Researcher: The target is AAEL004915-PA, from Aedini: MSLNVRLVGLVVVMLFGIQHNRVAAYQDAFTTTELSYSFGRRADADVLCFEKQLVKGTTLPATISQTQATNIRYITLVADKYYKDGFRATVTPALPVMATNVRVDGKPVLPYSILIQFWCAP

The starting antibody Fv is: VH: EVQLVQSGAEVKKPGASVKVSCKASGYTFTKYTIHWVRQAPGQGLEWIGGIDPKKDIIFYRRKFQGRVTMTADTSTSTVYMELSSLRSEDTAVYYCARVIYGSSYSYYWGQGTLVTVSS VL: DVQVTQSPSSLSASVGDRVTITCRSSESLDDDYSYDVLSWYLHKPGKAPQLLIYEVSNRASGVPDRFSGSGSGTDFTLTISSLQPEDFATYYCQQHLLFTYTFGQGTKVEIK

Folding the sequences together gives this model.
């Protein structure tokens, strides 16, 4: 019984990326333990065109807006340590583009630092 | 058993580029980062940068930004570090080292690759 | 950037001596991160660096118990309680903070 219920809950979580316990499966789909993100695809010739650190203690949500002289092809966000509560990130409009916004959501006060890097076509 | 095997020694002229490889075996390649550290003659260890091959996340020391490129080939479990616009000061032994994401240390190092830059 | 300074730059010692090497960081390591991200390496010419101590005070696998690490905040120490012939080498502390890996300049331990 318990294993079968957990398997069904796991299937629902996998459809939405979350682990089960009934309706808790949907909460897990919106809660993340992810501590790193990548958007787009980096080519070997791309150059680092922007870098920003959101320091521990930063109020979330935070938005980072960039306009670059060439297409932004790749964006990464990385926490500086392991922590049990992750963050969420969205990039709008999607890459590649010359101007985009990165929104970071998570705990209201960031419990770690996040390094954000933008890579642009040369 | 974990092994990191680096490409052989290189001799280059100033202004050229060098590409050093680090082939990994004995572990799940995409679960760890690979970092590059060098030692010039008579100098200490100097971190260059690192790469997470799963998400292609890059960490370059600021001093090397613009001259270093790191790539990973997951089909061959190999990481590459390319250093361009070489100078005599870039003469060093270059090491790759495996680090788990979020960790501060490495048990496993490559054997080193001597890069000599001379006219 | 974080600076990491070792002292002394070199020392001469005899087999059996107690050796102490210090490492000072320009940034404190004992805030909310609570675990320290400082490690010690031994390096001999022609060989890859060898991890001795991780997370300030934990001996790496296979490292003899004559090696010990301690410290907090900005000040850290590697102690070799009774120096052995194989311990003549260069020692490096290494800090991971703010997305960077920083080595100290090294301490060469030479036979007296």
């Amino acid at each position: 019984m318990s294993l079968n219920v957990r398997l069904v809950g796991l299937v629902v979580v996998m459809l939405f990326g979350i682990q089960h316990n009934r309706v808790a499966a949907y909460q897990d789909a919106f809660t993340t333990t992810e501590l790193s993100y990548s958007f787009g695809r980096r080519a070997d010739a791309d150059v680092l065109c922007f870098e920003k650190q959101l320091v521990k203690g930063t109020t979330l949500p935070a938005t980072i807006s960039q306009t670059q002289a060439t297409n932004i092809r790749y964006i990464t966000l990385v926490a500086d340590k392991y922590y049990k509560d992750g963050f969420r990130a969205t990039v709008t409009p999607a890459l590649p583009v010359m101007a985009t916004n990165v929104r970071v959501d998570g705990k209201p006060v960031l419990p770690y630092s996040i390094l954000i890097q933008f890579w642009c076509a040369p | 058993e974990v092994q990191l095997v680096q490409s052989g020694a290189e001799v280059k002229k100033p202004g050229a580029s060098v590409k050093v490889s680090c082939k990994a075996s004995g572990y799940t390649f995409t679960k760890y980062t690979i970092h590059w550290v060098r030692q010039a003659p008579g100098q200490g260890l100097e971190w260059i940068g690192g790469i997470d091959p799963k998400k292609d996340i890059i960490f370059y020391r600021r001093k090397f930004q613009g001259r270093v490129t790191m790539t990973a080939d997951t089909s061959t479990s190999t990481v590459y570090m390319e250093l361009s616009s070489l100078r005599s000061e870039d003469t060093a032994v270059y090491y790759c080292a495996r680090v788990i994401y979020g960790s501060s240390y490495s048990y496993y190092w490559g054997q080193g690759t001597l890069v000599t830059v001379s006219s | 950037d974080v600076q990491v300074t070792q002292s002394p730059s070199s020392l001469s010692a005899s087999v059996g001596d107690r050796v102490t090497i210090t490492c000072r960081s320009s940034e404190s390591l004992d805030d909310d991160y609570s675990y320290d991200v400082l490690s010690w390496y031994l390096h001999k010419p022609g060989k890859a660096p060898q991890l001795l101590i991780y997370e300030v005070s934990n001996r790496a696998s296979g490292v003899p118990d004559r090696f010990s690490g301690s410290g907090s905040g900005t000040d850290f120490t590697l102690t070799i309680s009774s120096l052995q012939p194989e311990d003549f080498a260069t020692y490096y502390c290494q800090q991971h903070l703010l997305f960077t890996y920083t080595f100290g300049q090294g301490t060469k331990v030479e036979i007296k």

Modeller: All structures and outcomes here are computed predictions, plausible but unverified by measurement.

Researcher: Numbering each chain sequentially, what consequence does heavy-chain I51→D have for binding?

Modeller: Predicted binding becomes weaker than the start's. This CDR-H2 isoleucine only grazes target R42, and the variant cannot be placed reliably, so contacts explain little. A charge here may unsettle the loop.

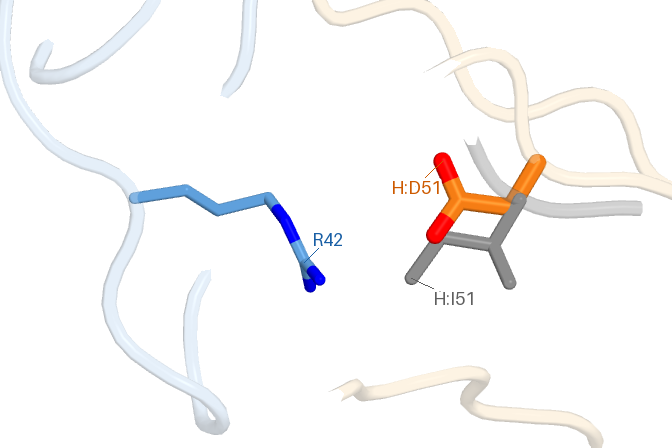
Heavy-chain I51→D on the earlier pose near target R42, with the old side chain gray, the new orange and the target blue. Only one of the repeated predictions is pictured each time, with dashes for its possible hydrogen bonds; the discussion ignores those that don't recur across predictions.

Researcher: What does heavy-chain I57→V/Y101→V do to the strength of the complex?

Modeller: It is predicted to weaken it, leaving the pose uncertain. I57 in CDR-H2 rests against target T76 and V78, and Y101 in CDR-H3 also meets V78. Shorter side chains may cover that strand less well, though neither substitution is isolated.

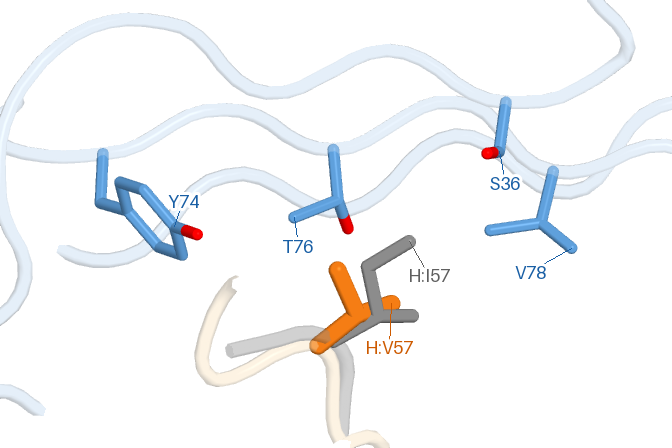
Heavy-chain I57→V on the earlier pose, near target T76 and V78.

Researcher: What would you expect from heavy-chain I57→T/light-chain Y33→F?

Modeller: Expect much weaker binding, with no dependable pose. Threonine brings polarity to a largely nonpolar contact, while phenylalanine removes the hydroxyl from a CDR-L1 tyrosine that hydrogen-bonds to target D80. Either could contribute.

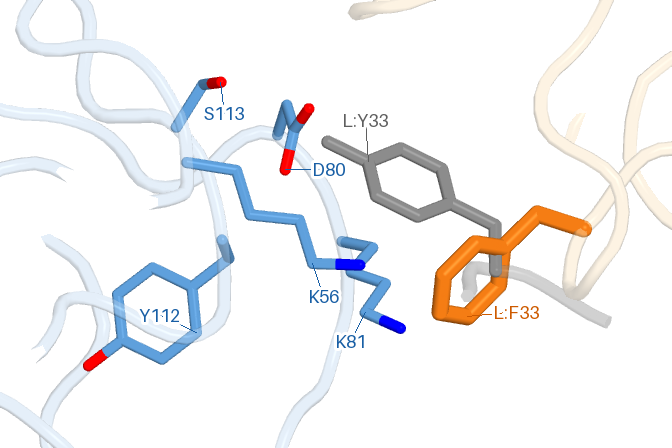
Light-chain Y33→F on the earlier pose, near target D80 and K81.

Researcher: Would the antibody bind better or worse after heavy-chain K55→L/I57→Y?

Modeller: Far worse, the prediction says, and no clear pose emerges. Leucine cannot reproduce the lysine's salt bridge to target E34 or its hydrogen bonds to S36, and tyrosine may crowd target T76 and V78.

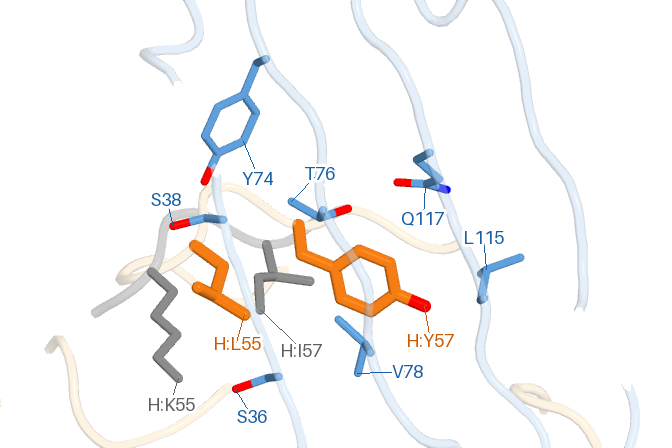
Heavy-chain K55→L/I57→Y with target S36, T76 and V78.

Researcher: Does heavy-chain Y101→K/light-chain H96→Y hurt or help?

Modeller: Neither, as modelled. Lysine gives up the packing against target V78, while position 96 in CDR-L3 only brushes target D80 with either ring. The heavy-chain tyrosine therefore looks dispensable.

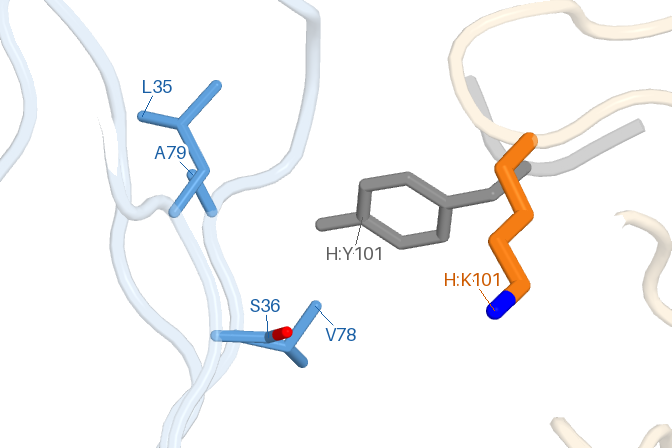
Heavy-chain Y101→K with target L35 and V78.

Researcher: What follows from heavy-chain Y101→S/light-chain D32→E?

Modeller: Predicted binding is about unchanged. Serine loses target V78, and glutamate keeps neither the aspartate's salt bridge to target K56 nor its backbone hydrogen bond to K81. The pose shifts and sheds other contacts too, so the contacts don't explain this tolerance.

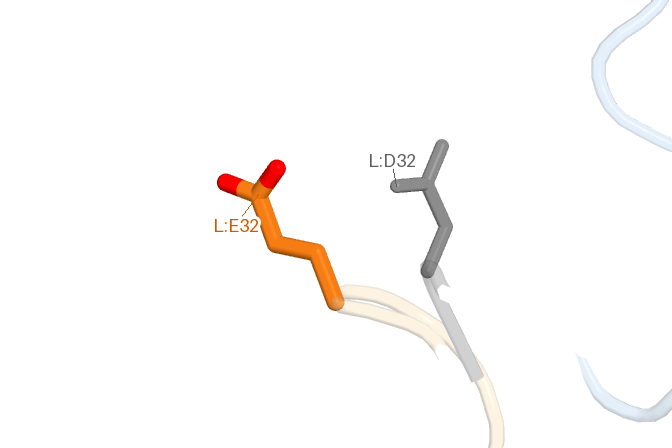
Light-chain D32→E, with the old binder laid onto the new pose.

Researcher: What does light-chain Y33→L do to the complex?

Modeller: Nothing notable to its computed strength. The hydrogen bond to target D80 and packing against D80 and K81 give way to packing against target Y83, which may compensate. The start remains the running best.

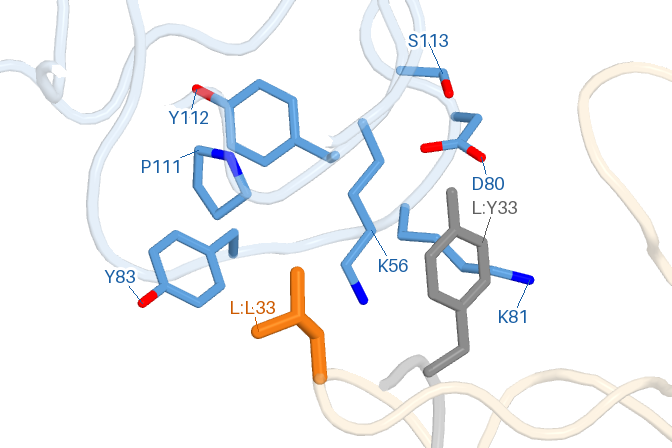
Light-chain Y33→L with target D80, K81 and Y83.

Researcher: What should I expect from heavy-chain Y101→Q?

Modeller: Expect stronger binding, probably. Glutamine makes no lasting contact where tyrosine met target V78, but heavy-chain I57 now reaches target Y37, and light-chain D36 forms a salt bridge with target K81. Heavy-chain K55 loses its backbone hydrogen bond to target Y74. The benefit may be indirect, and this becomes the running best.

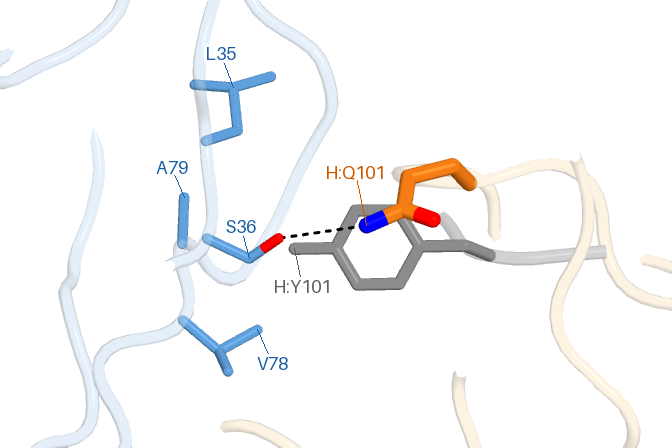
Heavy-chain Y101→Q with target L35, S36 and V78.

Researcher: Is binding better or worse after adding heavy-chain D52→H/K55→S?

Modeller: Far worse in the prediction, with no reliable placement. D52 in CDR-H2 has no stable target contact, but K55 engages target E34, S36 and S38. Serine is uncharged and probably too short to maintain that network.

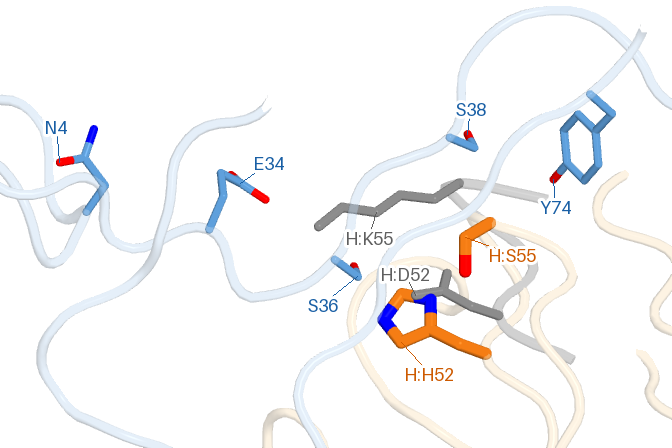
Heavy-chain D52→H/K55→S with target E34, S36 and S38.

Researcher: Does heavy-chain D52→H alone hurt or help?

Modeller: It hurts predicted binding, though less than the pair, suggesting that serine adds its own cost. The pose is again uncertain, and no direct contact explains the loss. The aspartate may support the loop's shape.

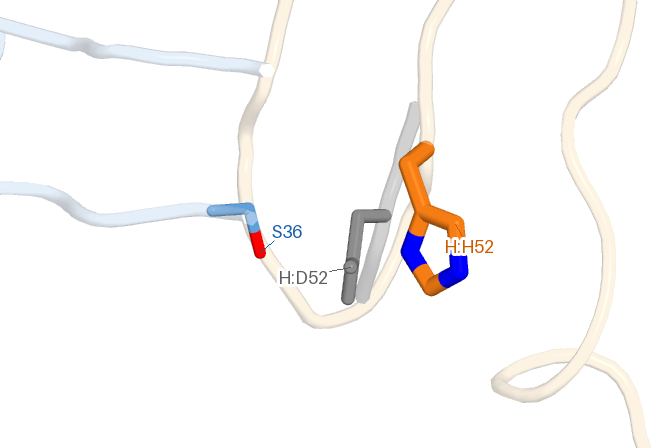
Heavy-chain D52→H with target S36.

Researcher: What consequence does heavy-chain D52→S/I58→T have?

Modeller: Modelled binding becomes much weaker, without a trustworthy pose. I58 in CDR-H2 lies against target R42 and W119, and threonine offers them less nonpolar surface. Losing the aspartate may also matter.

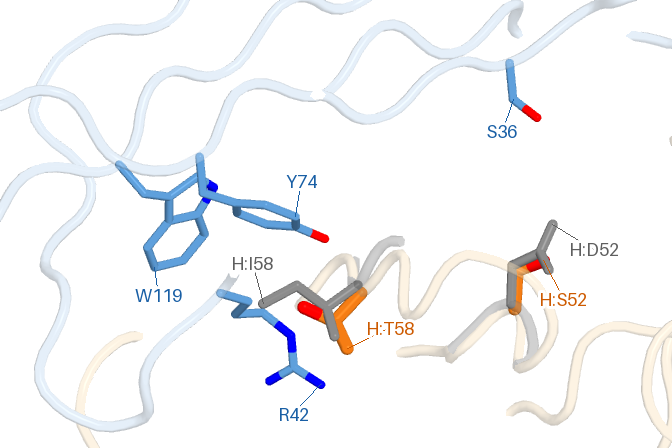
Heavy-chain D52→S/I58→T on the earlier pose, near target S36, R42 and W119.

Researcher: What does heavy-chain D56→N do to the complex?

Modeller: It is predicted to weaken it. The CDR-H2 aspartate makes a salt bridge to target R42 and a backbone hydrogen bond to Y74, whereas neutral asparagine only skims them. Heavy-chain I57 also loses target S36 and Y37, and light-chain D36 loses target K81, so the cost may be spread across the interface.

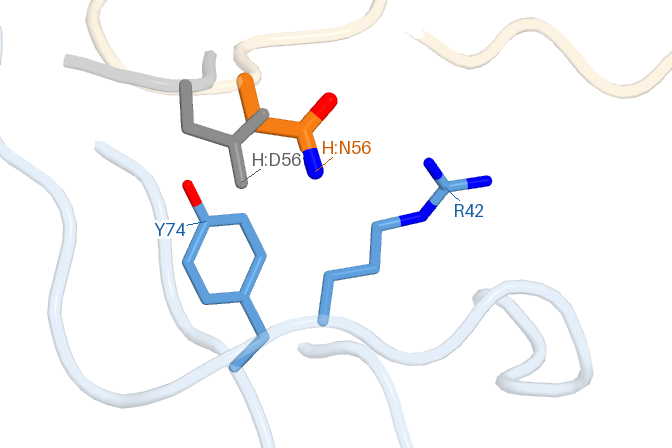
Heavy-chain D56→N with target R42 and Y74.

Researcher: What would you expect from heavy-chain T33→W/light-chain H96→Y?

Modeller: Expect stronger binding. Tryptophan in CDR-H1 just reaches target V78, where threonine had no steady contact, and tyrosine turns a glancing contact with target D80 into a hydrogen bond to its backbone. The pose shifts, and heavy-chain Q101 now packs against target L35 and bonds to its backbone. Neither substitution can take sole credit, and both join the running best.

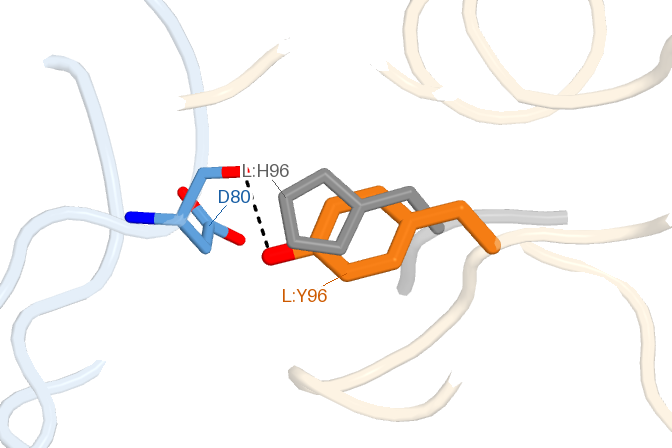
Light-chain H96→Y with target D80.

Researcher: Would it bind better or worse after heavy-chain D56→G?

Modeller: Neither, predicted binding is similar, so the aspartate stays. Glycine keeps the backbone hydrogen bond to target Y74, while the salt bridge and other contacts with target R42 vanish as the pose shifts. Since asparagine lost that backbone bond, it may matter more than the charge, although the two backgrounds differ.

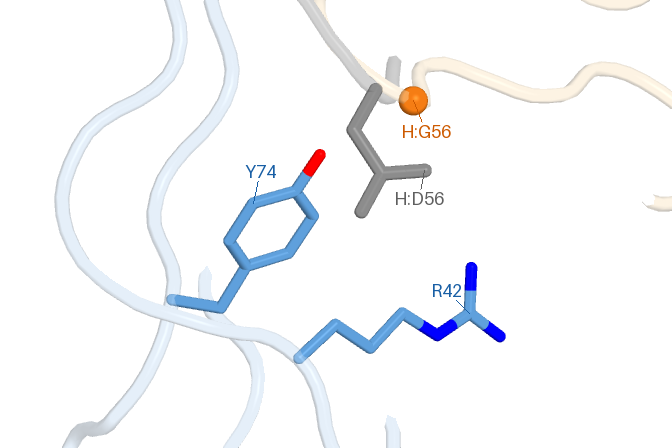
Heavy-chain D56→G with target R42 and Y74.

Researcher: Does light-chain L98→F hurt or help?

Modeller: Neither, by prediction, and leucine stays. Both side chains at this CDR-L3 position merely graze target Q53, so the larger ring apparently finds little to grip.

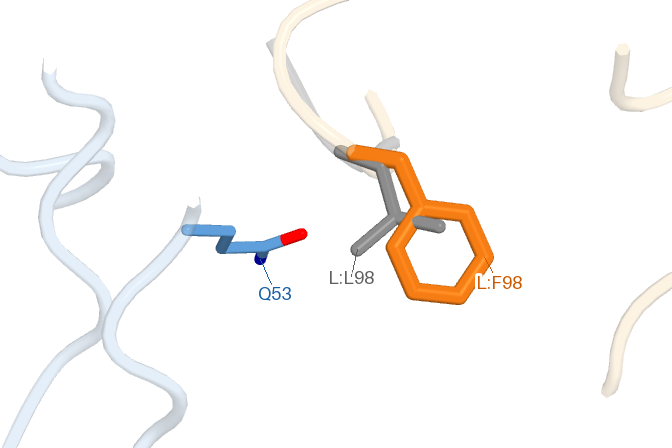
Light-chain L98→F with target Q53.

Researcher: What consequence does heavy-chain K55→N/G102→M have?

Modeller: Predicted binding becomes much stronger. Asparagine retains hydrogen bonds with target S36 and S38 and packs against Y37, while heavy-chain K54 takes over the salt bridge to target E34. Methionine in CDR-H3 lightly touches target V78 to D80, where glycine brushed D80 to Y82. In the shifted pose, heavy-chain Q101 gains packing against target K81 and Y82, though the hydrogen bonds from light-chain Y96 to target D80 and heavy-chain M70 to target R42 disappear. Both substitutions enter the running best, their separate shares unknown.

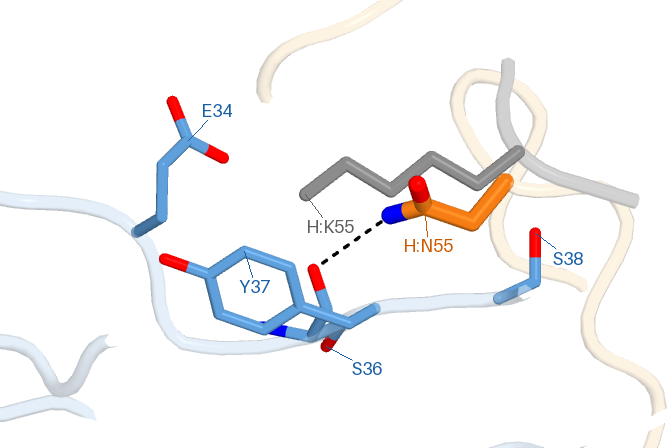
Heavy-chain K55→N with target E34, S36, Y37 and S38.

Researcher: What does heavy-chain I57→F/S103→N do to the complex?

Modeller: It greatly weakens the modelled complex, leaving no convincing pose. Isoleucine fits against target S38, T76 and V78, while the CDR-H3 serine hydrogen-bonds to the backbone of target D80. Either larger replacement could disrupt a close fit.

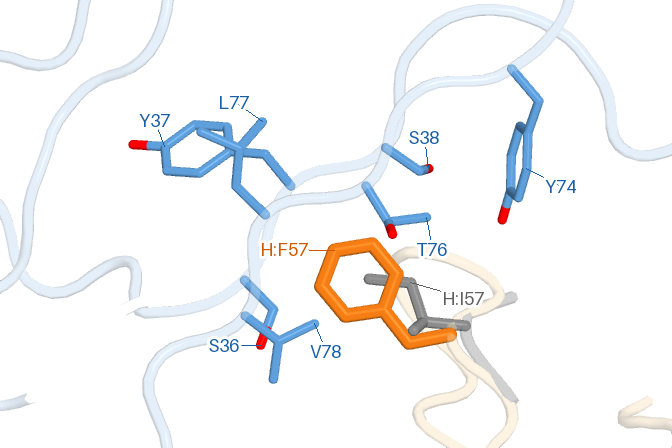
Heavy-chain I57→F on the earlier pose, near target S38, T76 and V78.

Researcher: Which design is best overall?

Modeller: The one with heavy-chain T33→W/K55→N/Y101→Q/G102→M and light-chain H96→Y, predicted to bind far better than the start: VH: EVQLVQSGAEVKKPGASVKVSCKASGYTFTKYWIHWVRQAPGQGLEWIGGIDPKNDIIFYRRKFQGRVTMTADTSTSTVYMELSSLRSEDTAVYYCARVIQMSSYSYYWGQGTLVTVSS VL: DVQVTQSPSSLSASVGDRVTITCRSSESLDDDYSYDVLSWYLHKPGKAPQLLIYEVSNRASGVPDRFSGSGSGTDFTLTISSLQPEDFATYYCQQYLLFTYTFGQGTKVEIK

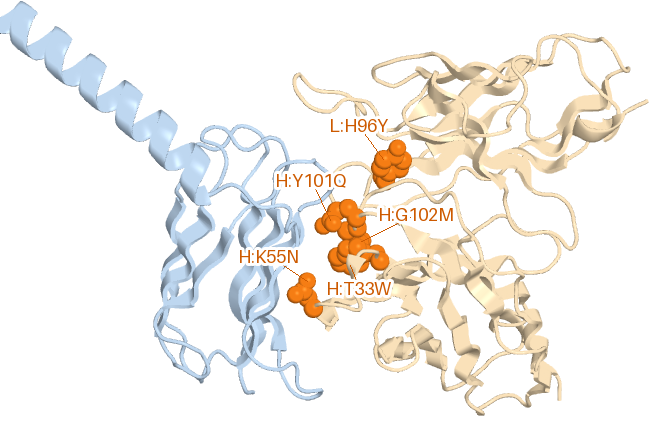
The final complex, with the target pale blue, the binder pale orange and the substituted side chains as orange spheres.

Researcher: What does this target want from a binder?

Modeller: The predictions favor nonpolar cover around target V78, supplied by heavy-chain W33, I57 and F59 and light-chain F99, which also reaches target Q53 and S113 to L115.

Around that patch, they favor polar side chains that can bond to the target's backbone. Heavy-chain N55 engages the strand at target S36 to S38, heavy-chain Q101 links target L35 and A79, and the small heavy-chain S103 pairs with target D80. Complementary charges complete the site, with heavy-chain K54 facing target E34 and light-chain D31 facing target K56.

They argue for most caution in heavy-chain CDR-H2. Avoid aspartate at 51, histidine at 52, serine at 55 and asparagine at 56. Keep the isoleucines at 57 and 58, since every variant replacing them fares worse, although always alongside another substitution. Light-chain positions 32 and 98 look more forgiving, with no predicted gain from the variants tried.